Researcher: How can a small helical protein cover exposed greasy side chains while satisfying the charges and backbone groups beside them? That is the problem at this site on an Activator of Hsp90 ATPase 1 family protein from Mycobacteriales.

The target is: MEIQDDSNPMHIELGQFYPHAPDRVWRAFTDAAVVQEWFLQSVGYSVAKGTEFMFLIPAEPPAEIACTVVEAVSAAQLTWSWRDMRSAVPVDWPVSWSVDAHGRGTQLLLRQRGFDPDDRRQKMARNAMERFWRTPFAQLGPVLDAL

The starting 67-residue minibinder is: SRKENEKRMKELEEEEQELVKIYLRLRRSGDDSEEVKEIYKEIMKILKKLSDILVKLIRESREEEND

Modeller: All structures and binding outcomes here are computed, not measured. The binder's first helix lays Val20, Tyr23 and Leu24 across the target's Val43, Phe53 and Met54, while its arginines pair with target Glu52 and Glu64. Each variant is built on, and compared with, the best design so far, the reference.

Researcher: Tell me whether Q17V with M44L affects binding.

Modeller: It seems to: predicted binding weakens. Binder Gln17 rests against target Gly44, while binder Met44 only grazes target Val43. The variant cannot be placed reliably, so its new contacts are unknown.

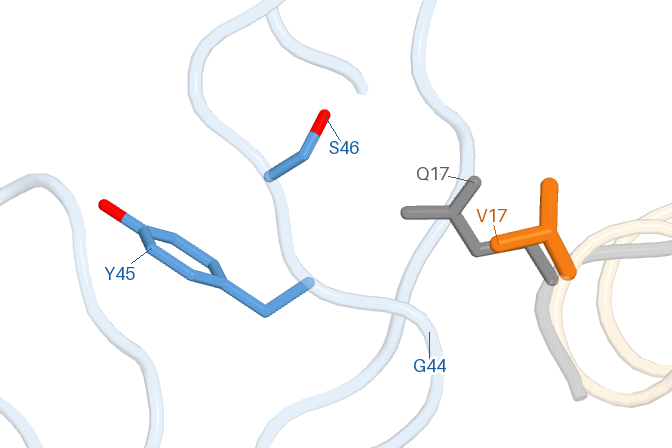
Q17V near target Gly44, Tyr45 and Ser46, with the old side chain gray, the new orange and target residues blue. Here and below, any dashes link polar atoms that lie close in one sampled model; the discussion ignores those that don't recur across predictions.

Researcher: Is the E16W, Q17N, L24R variant likely to gain or lose affinity?

Modeller: It is predicted to lose a great deal. Binder Glu16 hydrogen-bonds to the target's Gly44 backbone, and binder Leu24 nestles against target Phe53, Met54 and Ala66. No clear pose emerges, but a charge plausibly suits that greasy patch poorly.

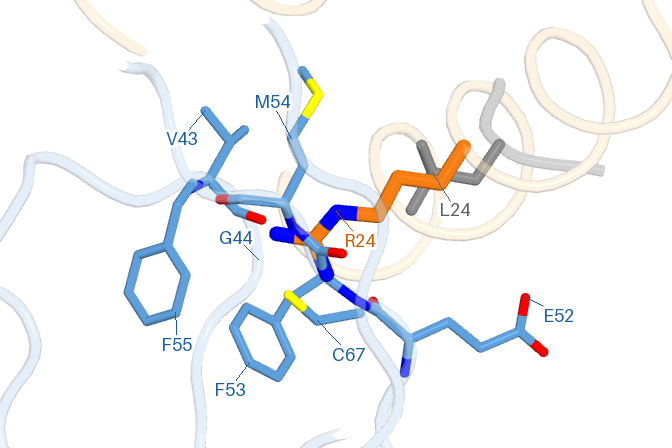
L24R overlaid on the reference pose, near target Glu52, Phe53 and Met54.

Researcher: Should I expect E16Y with Q17A to boost binding?

Modeller: No, expect a steep decline. Both original residues lie against target Gly44. The new arrangement is uncertain, though tyrosine may fit this loop badly and alanine may cover less of it.

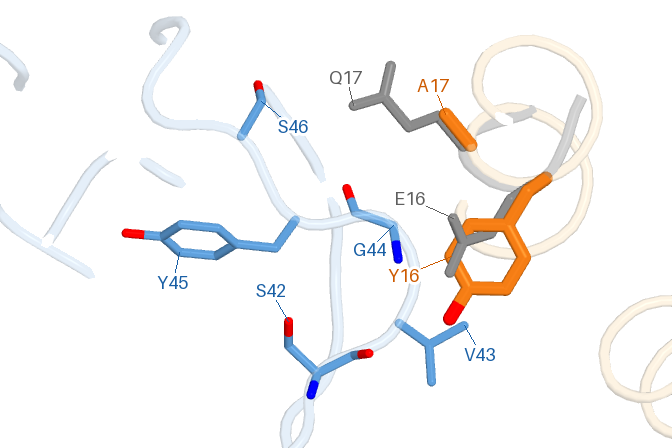
E16Y and Q17A overlaid on the reference pose, near target Val43 and Gly44.

Researcher: Does the Q17L, R27V, M44W variant lose or gain affinity?

Modeller: It loses heavily in the prediction, with no dependable pose. Binder Arg27 pairs with target Glu64 and leans on target Met85. Valine cannot keep that salt bridge, although the other changes may contribute.

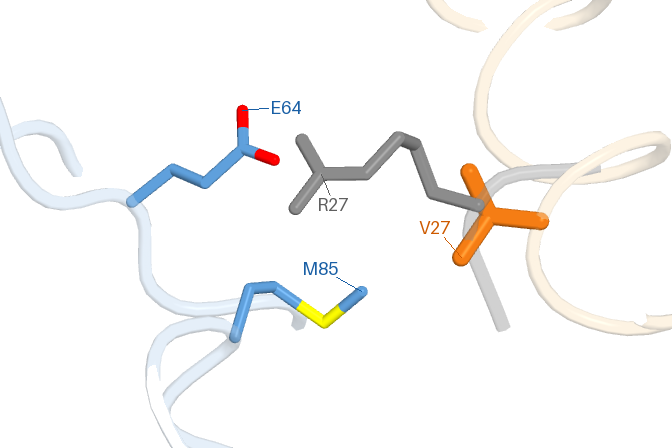
R27V near target Glu64 and Met85.

Researcher: After K21H, R27Y and R28Y, how well does it bind?

Modeller: Far less well, the model suggests. Binder Lys21 only brushes the target, but the arginines form salt bridges with target Glu64 and Glu52. Wherever the tyrosines settle, which is unresolved, they cannot supply those charges.

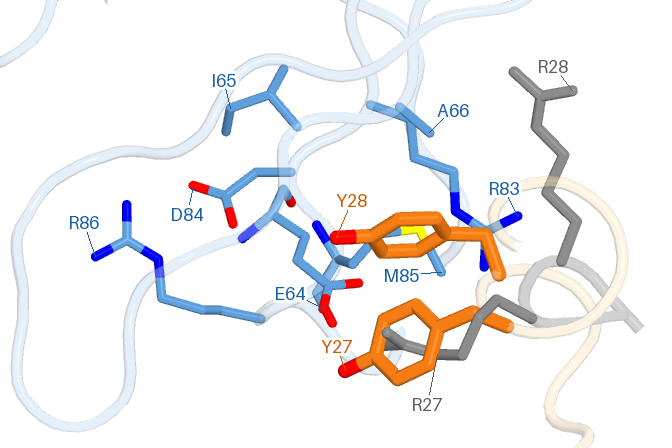
R27Y and R28Y overlaid on the reference pose, near target Glu64, Arg83 and Met85.

Researcher: Does E16F with R25K affect binding?

Modeller: It seems to: modelled binding weakens sharply, leaving no reliable pose. Phenylalanine's side chain cannot hydrogen-bond to target Gly44. Lysine keeps binder Arg25's charge, but perhaps not its geometry against target Glu52.

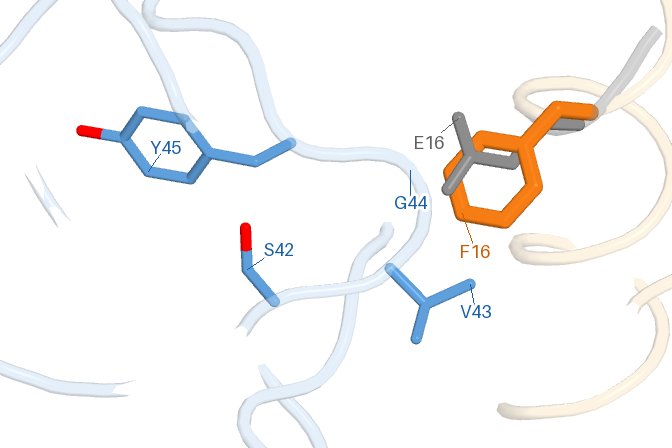
E16F overlaid on the reference pose, near target Val43 and Gly44.

Researcher: Assess the E16T, V20I, L24D variant.

Modeller: A large loss of affinity is predicted. Binder Val20 and Leu24 cover the hydrophobic patch around target Phe53. The new contacts are unknown, but burying aspartate there would probably be costly.

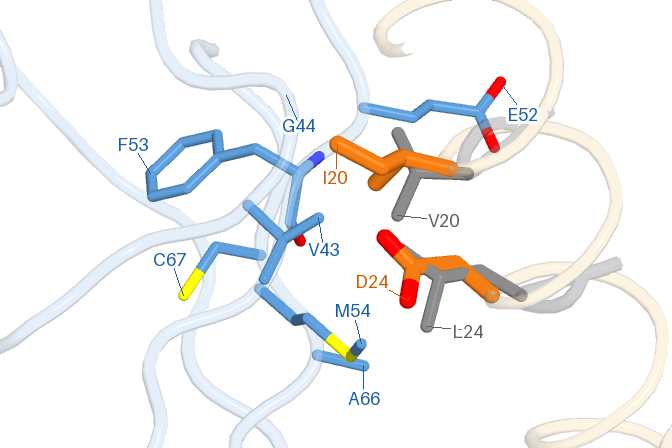
V20I and L24D overlaid on the reference pose, near target Val43, Phe53 and Met54.

Researcher: Should V20F, R27A and Y40E boost binding?

Modeller: No, expect a large decline. Phenylalanine may crowd target Val43, alanine cannot pair with target Glu64, and glutamate replaces a ring resting on target Met54. Without a settled pose, these remain possible causes.

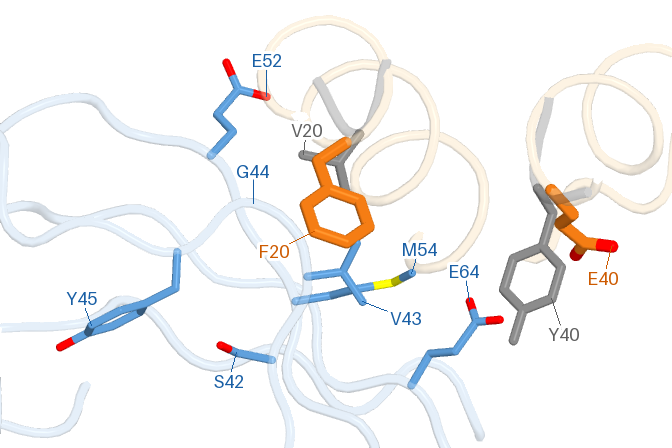
V20F and Y40E overlaid on the reference pose, near target Val43 and Met54.

Researcher: Does Q17W with R25Y gain affinity over the reference?

Modeller: It loses much of its computed affinity, and its placement is unclear. Bulky rings replace the glutamine beside target Gly44 and the arginine paired with target Glu52, perhaps spoiling both shape and charge matching.

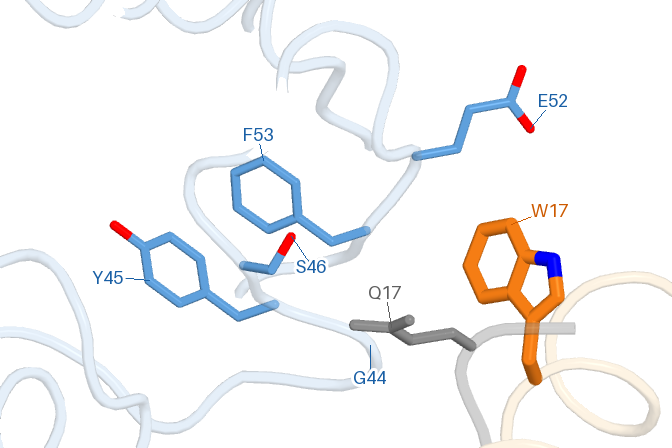
Q17W near target Gly44, Tyr45 and Phe53.

Researcher: How well does it bind after R25H and R27M?

Modeller: Much less well, by prediction. The arginines pair with target Glu52 and Glu64, and neither replacement is reliably positive. No firm pose emerges, but lost charge pairing is a reasonable inference.

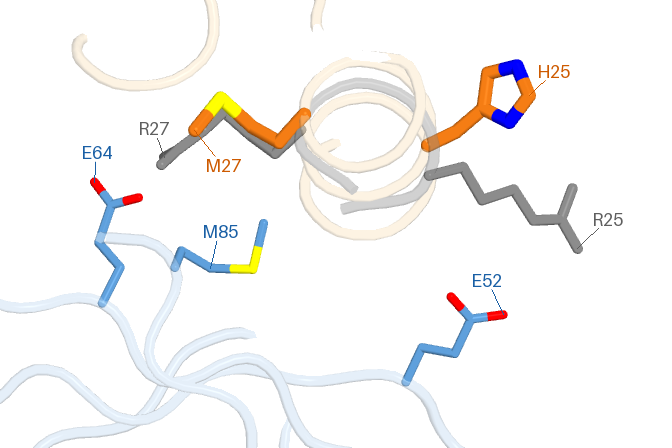
R25H and R27M near target Glu52, Glu64 and Met85.

Researcher: Tell me whether Q17H with K21E matters.

Modeller: It seems to: predicted binding weakens. Histidine alters the contact with target Gly44, and glutamate might repel nearby target Glu52, though the variant's contacts are undetermined.

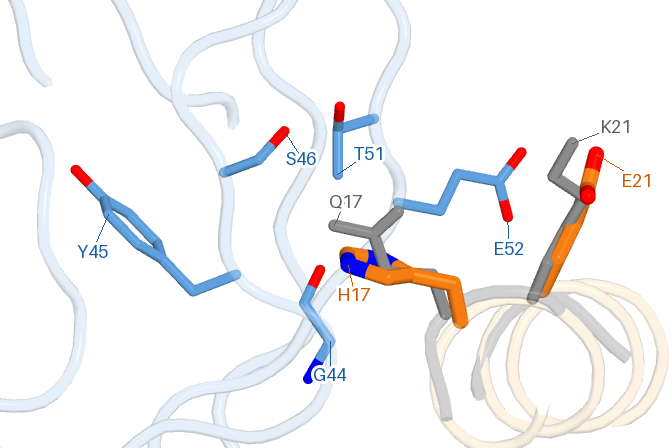
Q17H and K21E near target Gly44 and Glu52.

Researcher: Is the K21N, Y23E, R28K variant likely to gain or lose?

Modeller: It is expected to lose substantial affinity. Binder Tyr23 covers target Met54 and hydrogen-bonds to target Glu64. Glutamate would offer less cover and might repel that acid, though there is no trustworthy pose to confirm it.

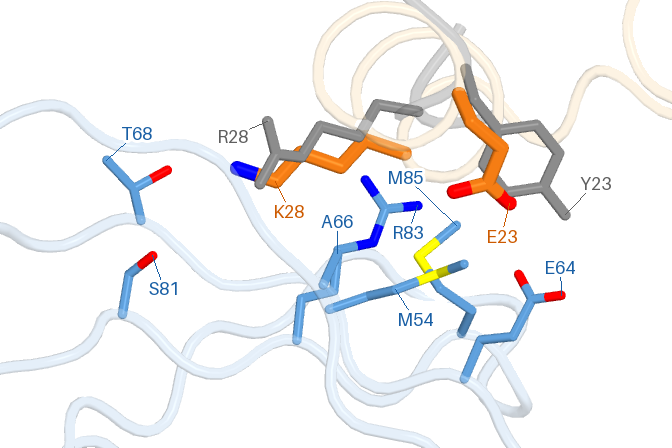
Y23E and R28K overlaid on the reference pose, near target Met54, Glu64 and Arg83.

Researcher: Should I expect a boost from E16Q, K21R and L54D?

Modeller: Yes, a boost is predicted, and this replaces the starting design as the reference. Binder Gln16 stays against target Val43 but here lacks the hydrogen bond to target Gly44. Binder Arg21, like the lysine, only skims target Glu52, and binder position 54 has no lasting contact either way. Binder Leu47 gains contact with target Gln41. None of this clearly explains the gain or singles out one change.

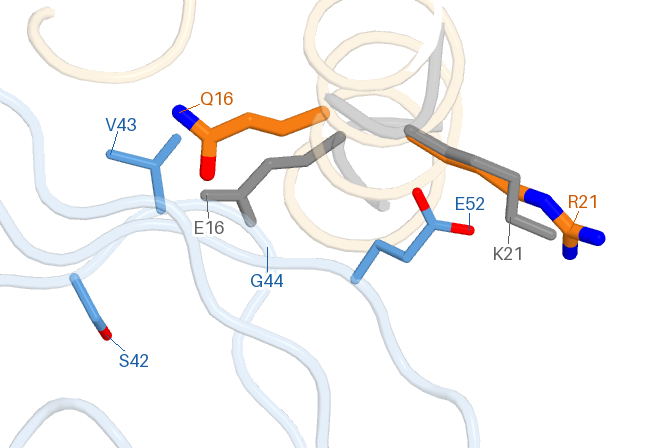
E16Q and K21R near target Val43, Gly44 and Glu52.

Researcher: Does R28D with D52A lose or gain affinity?

Modeller: It gains greatly in the prediction, and both changes carry forward. Binder position 28 switches salt-bridge partners, from target Glu52 to target Arg83, while binder position 52 stays without steady contact. Binder Leu47 picks up target Val43, and binder Leu24 loses target Phe53. The new pairing may help because binder Arg25 already serves Glu52, but the two changes are not separated.

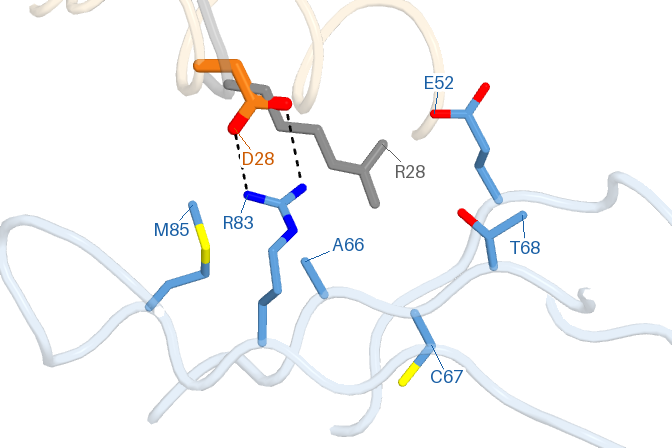
R28D near target Glu52 and Arg83.

Researcher: After Q16V, V20M and D28K, how well does it bind?

Modeller: Far less well, as modelled. Binder Val16 keeps target Val43 but lacks the bond to target Gly44 that Gln16 makes in this reference, and binder Gln17 loses its own bond there. Binder Lys28 gives up target Arg83, merely grazing target Ala66 and Met85. Binder Met20 adds target Met54, and binder Arg27 bonds to the target's Met85 backbone, but these gains apparently cannot compensate.

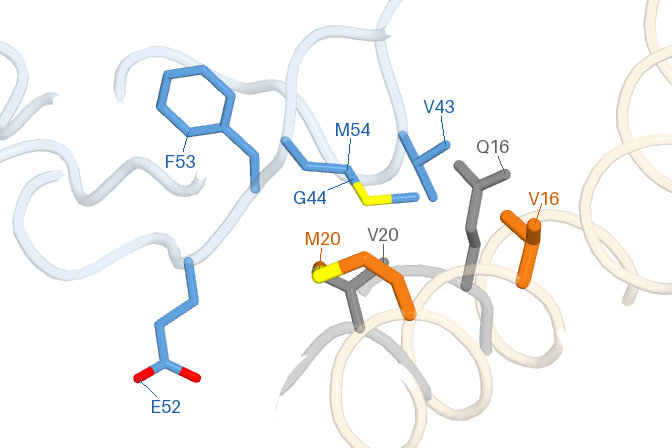
Q16V and V20M near target Val43, Gly44, Phe53 and Met54.

Researcher: Does L26K affect binding?

Modeller: It seems to: predicted binding improves, making this the reference. Neither side chain touches the target steadily, so contacts don't explain it. Lysine may simply suit a water-facing position better.

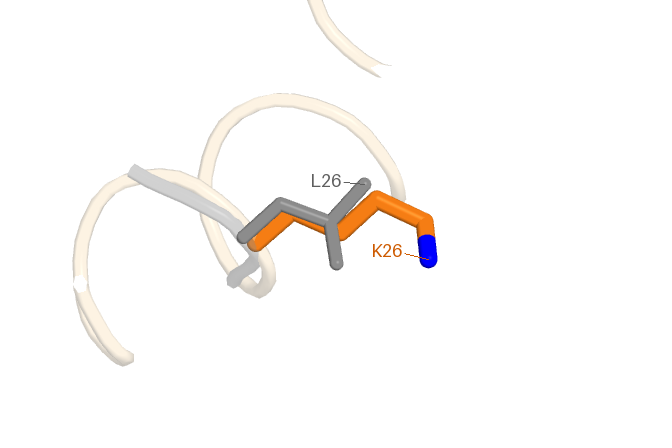
L26K, with no target residue close enough to draw.

Researcher: Assess whether R25E is likely to gain or lose affinity.

Modeller: A large loss is predicted, so the reference stands. The change puts an acid where binder Arg25 pairs with target Glu52. No convincing pose remains, plausibly because attraction becomes repulsion.

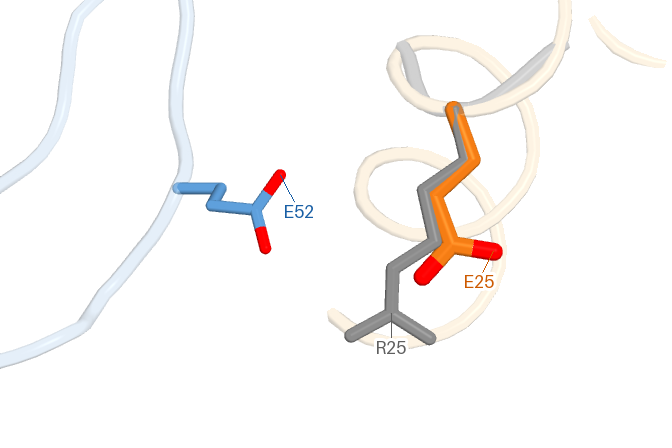
R25E overlaid on the reference pose, near target Glu52.

Researcher: Which design comes out best overall?

Modeller: The one carrying E16Q, K21R, L26K, R28D, D52A and L54D. It is predicted to bind far better than the start, with a confidently modelled interface: SRKENEKRMKELEEEQQELVRIYLRKRDSGDDSEEVKEIYKEIMKILKKLSAIDVKLIRESREEEND

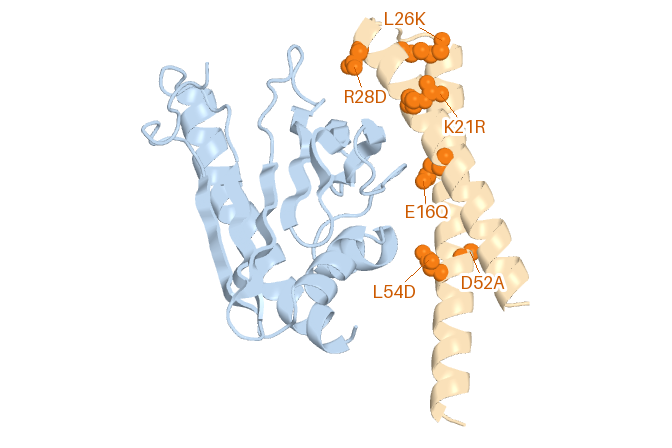
The final complex, with the target pale blue, the binder pale orange and changed side chains as orange spheres.

Researcher: What does this target want from a binder?

Modeller: The predictions favor a hydrophobic centre with matched polar edges. In the centre, modest aliphatic side chains fit: binder Val20 on target Val43 and Phe53, and binder Leu24 on target Met54 and Ala66. Binder Tyr23 offers a ring to target Met54 and a hydrogen bond to target Glu64. From the second helix, Ile43 and Leu47 cover target Val43, and binder Met44 meets target Leu56.

At the edges, they favor glutamines at binder positions 16 and 17, bonding to the target backbone at Gly44 and Tyr45, and binder Arg25, Arg27 and Asp28 opposite target Glu52, Glu64 and Arg83 respectively. They most directly disfavor an acid at binder position 25. Variants with aromatics at binder position 16, charges at 24 or no arginine at 27 also fare poorly, though always alongside other changes.